# Fitting an antibody to an LXG domain-containing protein

The target is an LXG domain-containing protein from Bacilli, possibly a single domain of it. Its binding site is mostly helical and mixes hydrophobic side chains with charged ones, many of them acidic.

Target sequence: MKEVLQQVKDDLEKTFDNPGSANLDDSIRKLEAAKQQYGDRGTMIEDVIRSLTQARNARAQLENAGDISSTAAFGEAFVALDQAIESYTNPDNDPV

The binder is an antibody Fv, starting from: VH: EVTLKESGPALVKPTQTLTLTCTFSGFSLDKYFVGVGWIRQPPGKALEWLANILTPDLIFYNPSLKNRLTISKDTSKNQVVLTMTNMDPVDTATYYCARSSAYYLDVWGQGTMVTVSS VL: DIQMTQSPSSLSASVGDRVTITCLASEDISYSLAWYQQKPGKAPKLLIYAVDNLQSGVPSRFSGSGSGTDYTLTISSLQPEDFATYYCQQRYTDTITFGGGTKVEIK

Structure prediction before any mutation:
Amino acid sequence: MKEVLQQVKDDLEKTFDNPGSANLDDSIRKLEAAKQQYGDRGTMIEDVIRSLTQARNARAQLENAGDISSTAAFGEAFVALDQAIESYTNPDNDPV
Amino acid sequence: EVTLKESGPALVKPTQTLTLTCTFSGFSLDKYFVGVGWIRQPPGKALEWLANILTPDLIFYNPSLKNRLTISKDTSKNQVVLTMTNMDPVDTATYYCARSSAYYLDVWGQGTMVTVSS
Amino acid sequence: DIQMTQSPSSLSASVGDRVTITCLASEDISYSLAWYQQKPGKAPKLLIYAVDNLQSGVPSRFSGSGSGTDYTLTISSLQPEDFATYYCQQRYTDTITFGGGTKVEIK
């Protein structure tokens, strides 16, 4: 699980830095498969998948909106990913 | 444990430049959309956001104040610095720094009172 | 520029009352809303992020709801420690705006 989450985070960074440099659809499919194989801690992986889906859908708007465009979907996805990585890295960090 | 502390002058004269430093611990500026925001509150009045600096180099200012504000970071010192030019008595307020996680201000400093008077 | 109109500006309530505070955005902010509590002489404290997610350590009597332009903070049974000023905040744009605040006072 942790390795999949880290790869997805790297892909999200690439997509944010350079739209079109990574495929978020592949990342979503990898997380869905990993959730089925390893399980979910509460709704943590589901929340990441939902946030990634929103970021994927907002990507074209980011490219076209200029300096003042909203990045909310990307921000939410990054926070959800970092929380998930921390949870699966440290057994004492329970989701709340 | 995440903590933030504001430091700077308590008294500034009109037209002077205010420089405030936020020193933080318990987190680093290496996660995307994590950083520091500055907020002020005049006595008895509402909160007013001033600026955010988030990773990677995402800098945003309150549009009504953008010509007076500069925000920067020193990651080696765990510090963020806010500079506000041409201070006026209406800028008298408590100034807070806070950790920003995707623009949610989840941990706040205690604040520092800045009085602008001659 | 998104304006946040918070109502009421103040209210008086008794311990045990259900309290509702509303926040109206000038345009659709798509769940990009947080609530803060501030007690006199203290820094604000994040209560709720993304409309309905309770920050760690926040009592379950606090809840958030809403969509589009209309958002609500509810305290299901007001406690003595809940007398404070409450602020909403949008983050749908990269420029944060706060509501004007709602002061909750003891009746």

Every structure and effect described here comes from a structure prediction model, with no binding measurements behind it. Numbering runs sequentially along each chain and follows no antibody scheme. Binder residues are marked heavy or light, and each round is built on and compared with the reference, the best design so far.

## The heavy CDR1 loop

Round 1. Heavy Tyr32 lies against target Glu13, Phe16, Asp17 and Phe78 and hydrogen-bonds to Asp17, while heavy Tyr103 grazes target Thr71. What does heavy Y32W + Y103A do?

Result: The design is less likely to bind, by the model, and the reference stays. No reliable pose emerges, and the effects of the two replacements cannot be separated.

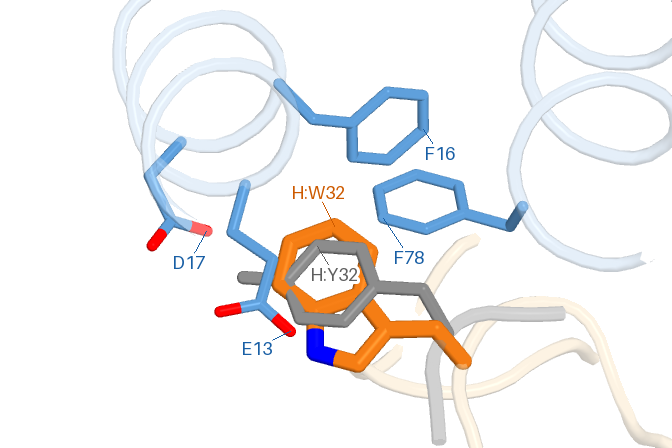
Heavy Y32W is shown with target Glu13, Phe16, Asp17 and Phe78, the old side chain in gray, the new one in orange and the target's residues in blue. Here and below, any dashes link polar atoms that lie close in one sampled model; some don't hold up in repeat predictions, and the text doesn't count them.

Round 2. Heavy Y32K puts a positive charge in place of the ring that touches target Glu13, Asp17 and the two phenylalanines. How does that trade fare?

Result: Binding is predicted to be weaker, so tyrosine remains. The model cannot place this binder with confidence. Lysine could in principle pair with the acids, but that probably does not make up for the ring's broad packing surface.

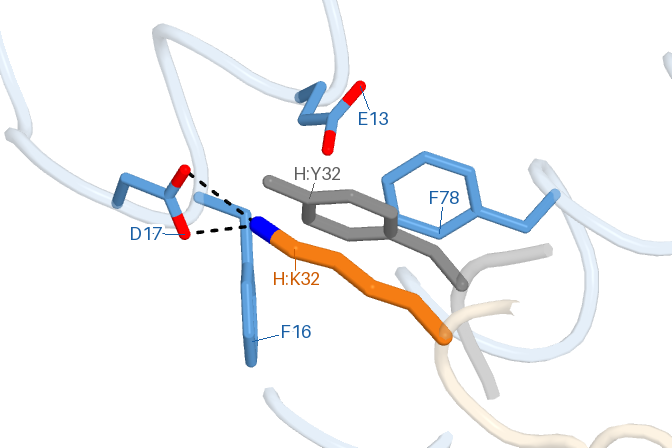
Heavy Y32K is shown with target Glu13, Phe16, Asp17 and Phe78.

## The light-chain loops and heavy CDR2

Round 3. Light Asn53 has no consistent target contact, and light Tyr92 only brushes target Ala72. What follows from light N53K + Y92S?

Result: The pair is computed to be favorable and enters the reference. Light Lys53 forms a salt bridge with target Asp47, though it also sits near the like charge of target Arg50. Light Ser92 still only brushes Ala72. The bridge is a plausible cause, but neither replacement is tested alone.

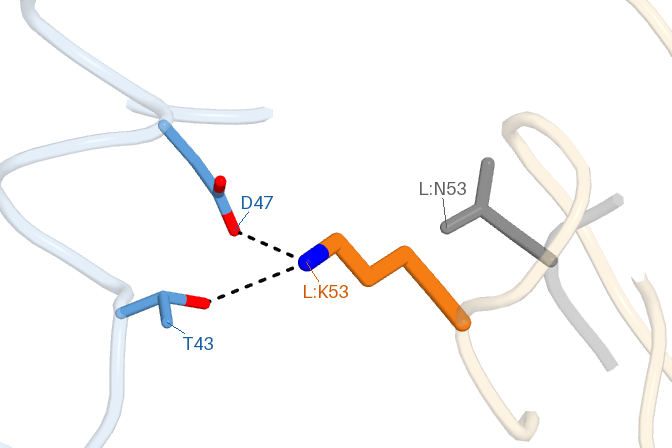
Light N53K is shown with target Thr43 and Asp47.

Round 4. Light Lys53 now pairs with target Asp47, close to target Arg50. What is the effect of light K53R?

Result: Predicted binding is about the same, and the reference keeps lysine. Arginine makes the same bridge and meets the same like charge, suggesting that either cation serves. Elsewhere, light Asp94 loses its hydrogen bond to target Thr71.

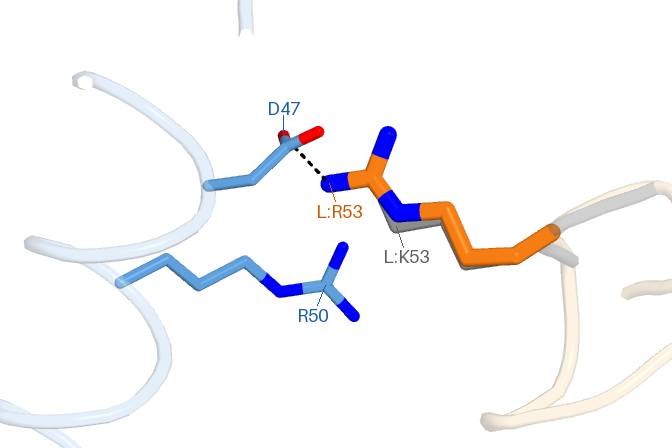
Light K53R is shown with target Asp47 and Arg50, the old binder superimposed on the new pose.

Round 5. Heavy Leu58 rests against target Phe16. How does the design respond to heavy L58Q?

Result: It is predicted to bind more weakly, and leucine stays. There is no trustworthy pose to inspect, but a polar amide is probably a poorer partner for the phenyl ring than leucine's hydrocarbon branch.

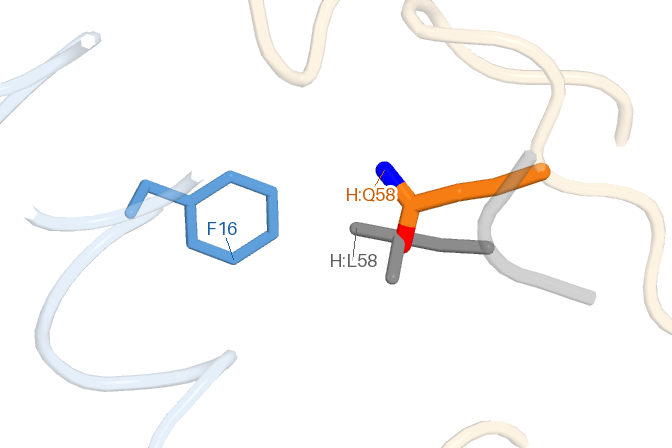
Heavy L58Q is shown with target Phe16.

Round 6. Light Thr93, in CDR3, makes no lasting contact with the target. What happens with light T93P?

Result: By the model, this design is more likely to bind, and it becomes the reference. Light Pro93 settles against target Ser69, while heavy Tyr103 and light Asp94 lose hydrogen bonds to target Thr71. Proline restricts the backbone, so a stiffer loop and the new packing may outweigh those losses.

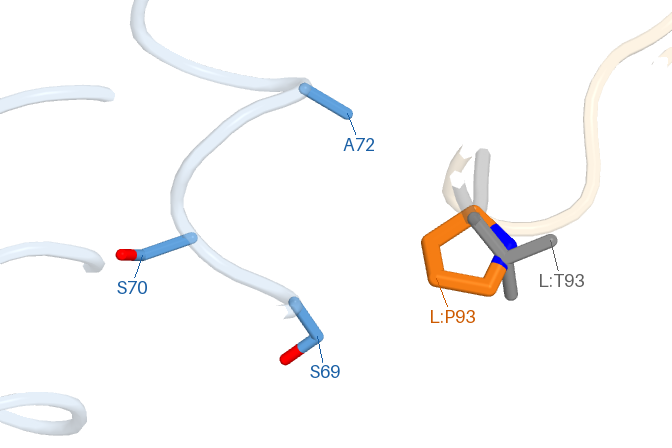
Light T93P is shown with target Ser69, Ser70 and Ala72.

## Across the heavy-chain loops

Round 7. Heavy Tyr32 still covers target Glu13, Phe16, Asp17 and Phe78. Heavy Tyr104 touches target Glu76 and Val79 and hydrogen-bonds to Glu76. What does heavy Y32H + Y104H do?

Result: The pair is computed to be strongly unfavorable and is dropped. The binder's placement becomes uncertain. Histidine is shorter and more polar than tyrosine and may reproduce neither its packing nor its reach to the acids, though each position's share is unknown.

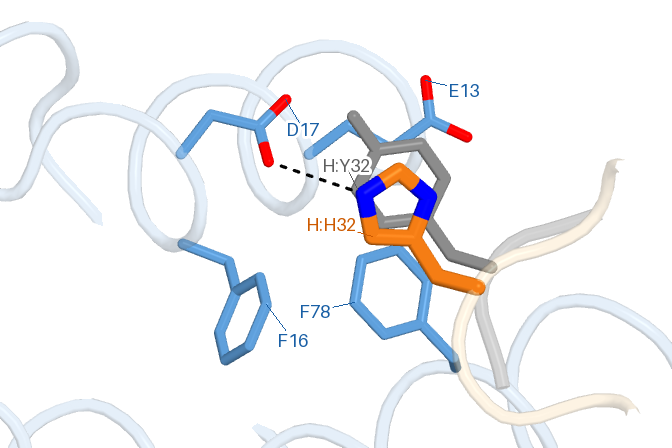
Heavy Y32H is shown with target Glu13, Phe16, Asp17 and Phe78.

Round 8. Heavy Tyr32 has its original contacts, including the bond to target Asp17, but the light chain has changed since round 2. How does heavy Y32K fare in this setting?

Result: The model makes it far less likely to bind, and the reference stands. Again no dependable pose appears. Lysine is disfavored in both backgrounds, which suggests that the light-chain gains cannot substitute for this tyrosine.

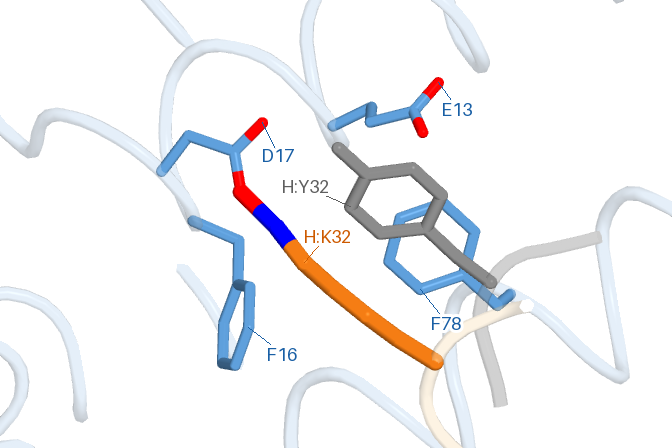
Heavy Y32K is drawn beside target Glu13, Phe16, Asp17 and Phe78.

Round 9. Heavy Thr55, in CDR2, has no regular partner on the target. What comes of adding a large ring with heavy T55W?

Result: Weaker binding is predicted, so threonine is retained. Tryptophan finds no steady partner either. Heavy Pro56 loses its contact with target Phe16, while heavy Ala102 gains one with target Val79. The added bulk may act indirectly by disturbing the loop beside Phe16.

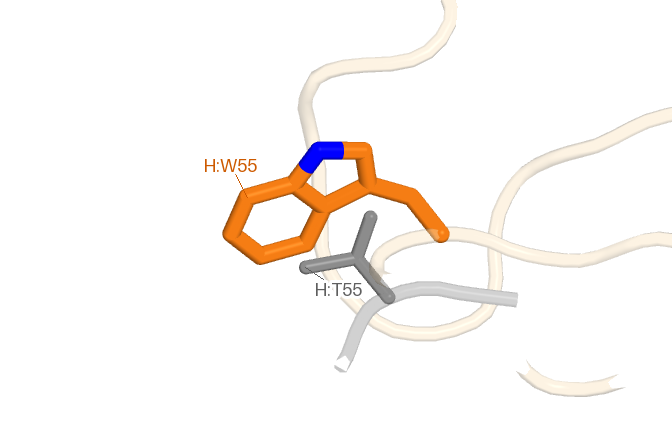
Heavy T55W is shown with no target residue near enough to draw.

## The two CDR3 loops

Round 10. Light Asp94 now just skims target Ser69, Thr71 and Ala72. What does removing its charge with light D94N do?

Result: The replacement is computed to be unfavorable and is not kept. Yet light Asn94 lies against target Ser69 and hydrogen-bonds to both its backbone and target Thr71. These contacts do not explain the outcome.

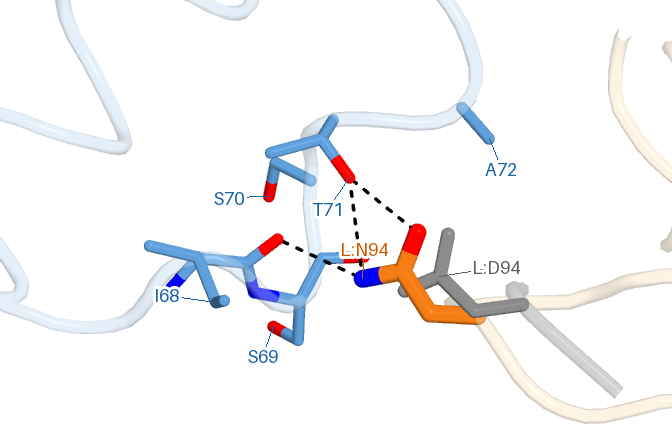
Light D94N is shown with target Ile68, Ser69, Ser70, Thr71 and Ala72.

Round 11. Heavy Ser101 makes glancing contact with target Val79. How does the extra methyl group of heavy S101T affect the design?

Result: It is predicted to bind far more weakly, and serine stays. The model settles on no clear pose. A branched side chain may crowd the loop or alter its shape, but that is conjecture.

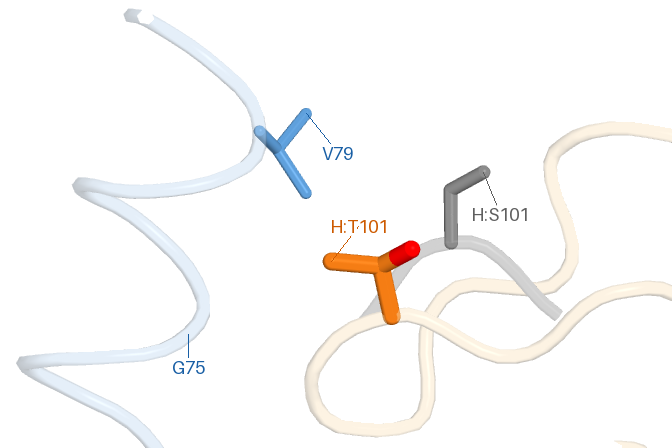
Heavy S101T is shown with target Gly75 and Val79.

Round 12. Light Arg91 leans on target Ala72 and forms a salt bridge with target Glu76. What follows from light R91L?

Result: The design is predicted to bind far more tightly and becomes the reference. The pose shifts, and light Leu91 meets target Ile68. Heavy Phe60 and heavy Tyr103 also close around Ile68, with Phe60 reaching target Asp67 too. Leucine cannot keep the bridge to Glu76, and the one between light Lys53 and target Asp47 is also lost. Burying a hydrophobic side chain between both chains seems to be worth more than these charge pairs.

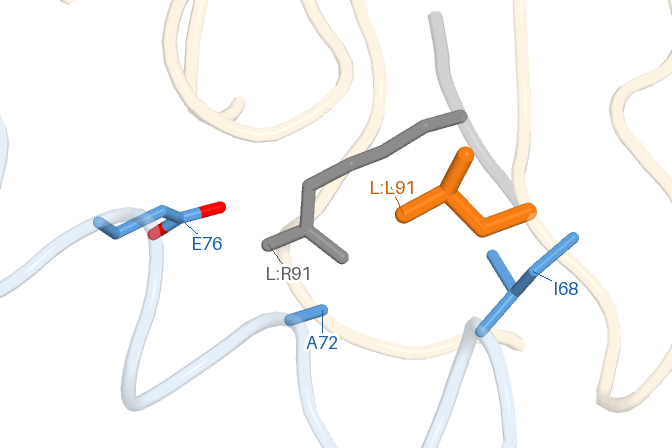
Light R91L is shown with target Ile68, Ala72 and Glu76.

## The CDR1 loops and heavy CDR2

Round 13. Heavy Tyr32 retains its contacts with target Glu13, Phe16, Asp17 and Phe78, while light Ser32 scarcely reaches target Ala72 and Glu76. What does heavy Y32R + light S32N do?

Result: The model rates the design less likely to bind, leaving the reference unchanged. Heavy Arg32 forms a salt bridge with target Asp17 and touches Phe78, but no longer covers Glu13 or Phe16. Light Asn32 grazes target Ser69 and Ala72. Heavy Pro56 and Leu58 lose target Phe16, and heavy Phe33 loses target Phe74, although heavy Ser101 gains packing against target Val79. Poorer coverage of the phenylalanines is the likely cost, but it cannot be assigned to one replacement.

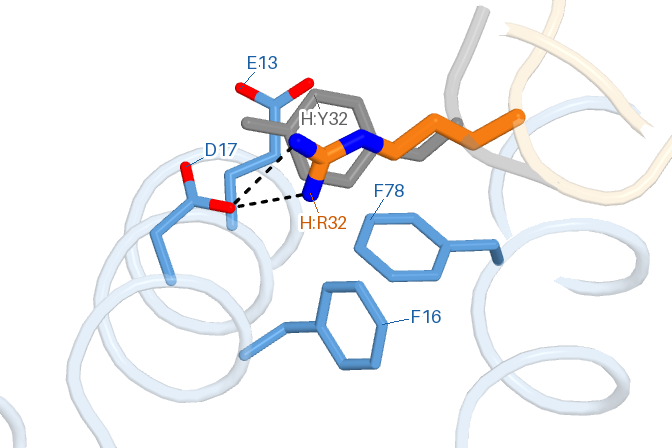
Heavy Y32R is shown with target Glu13, Phe16, Asp17 and Phe78.

Round 14. Heavy Leu58 contacts target Phe16, and heavy Phe60 lies on target Asp67 and Ile68. What happens when heavy L58F + F60L swaps their side chains?

Result: The swap is computed to be highly unfavorable and is discarded. Heavy Phe58 has no stable contact, heavy Leu60 holds only target Ile68, and light Ile96 loses its contact with Ile68. Composition is unchanged, so the shape at each position probably matters more than overall hydrophobicity.

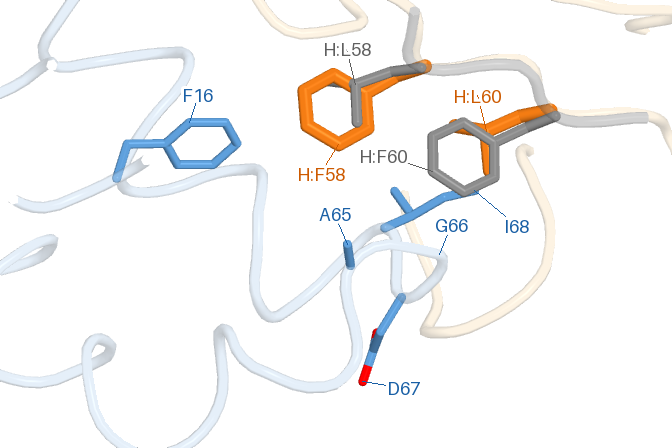
Heavy L58F + F60L is shown with target Phe16, Ala65, Gly66, Asp67 and Ile68.

Round 15. Heavy Phe33 sits among target Phe16, Thr71, Phe74, Gly75 and Phe78. What does the added hydroxyl of heavy F33Y do?

Result: Much weaker binding is predicted, and phenylalanine stays. Heavy Tyr33 has the same neighbors, but heavy Leu58 moves from target Phe16 to Thr71. The backbone of light Ser92 still bonds to target Ser69, though no longer to its backbone. These shifts hardly explain so large an effect, and the hydroxyl may be costly to bury in a largely nonpolar pocket.

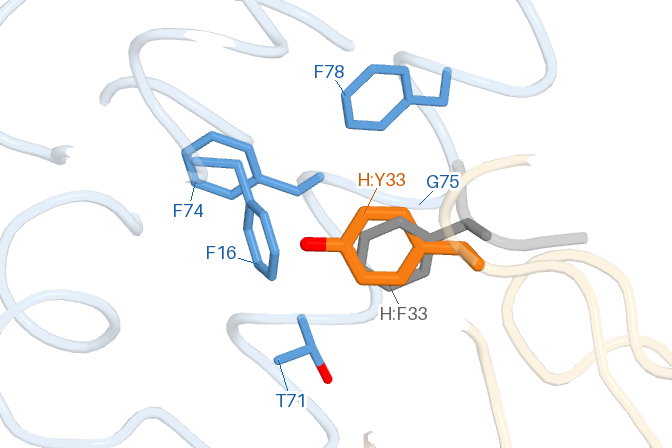
Heavy F33Y is shown with target Phe16, Thr71, Phe74, Gly75 and Phe78.

## The whole interface

The best design is the reference from round 12, carrying light N53K + R91L + Y92S + T93P and an unchanged heavy chain. By the model it is far more likely to bind than the starting design, although confidence in its interface is only moderate.

Final sequence: VH: EVTLKESGPALVKPTQTLTLTCTFSGFSLDKYFVGVGWIRQPPGKALEWLANILTPDLIFYNPSLKNRLTISKDTSKNQVVLTMTNMDPVDTATYYCARSSAYYLDVWGQGTMVTVSS VL: DIQMTQSPSSLSASVGDRVTITCLASEDISYSLAWYQQKPGKAPKLLIYAVDKLQSGVPSRFSGSGSGTDYTLTISSLQPEDFATYYCQQLSPDTITFGGGTKVEIK

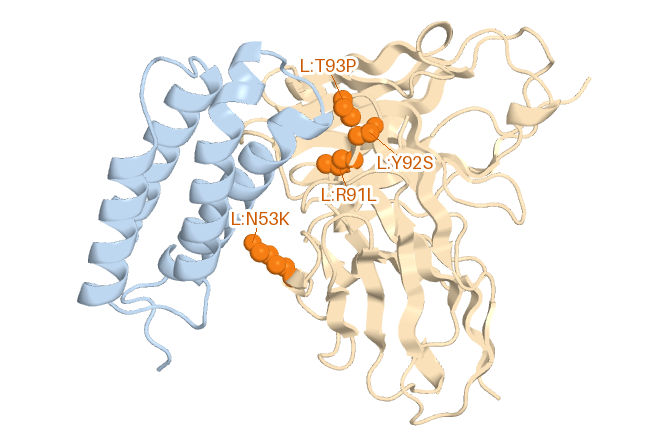
The final complex is shown with the target in pale blue, the binder in pale orange and the side chains that differ from the start as orange spheres.

The predictions favor a binder that covers two hydrophobic patches. Around target Phe16 and Phe78, they prefer tyrosine at heavy 32, which also bonds to target Asp17, phenylalanine at heavy 33 and leucine at heavy 58, supported by heavy Pro56. Around target Ile68, they prefer leucine at light 91, joined by heavy Phe60, heavy Tyr103 and light Ile96, with light Ser92 and Pro93 making backbone hydrogen bonds to target Ser69 and Ile68. Heavy Tyr103 and Tyr104 add hydrogen bonds to target Thr71 and Glu76. The case for a cation at light 53 is less certain, since its salt bridge is absent from the final pose.

The predictions disfavor a positive charge at heavy 32, added polarity at heavy 33 or 58, a bulky ring at heavy 55 and even an extra methyl at heavy 101. On this target, they favor closely fitted nonpolar packing over salt bridges that come at its expense.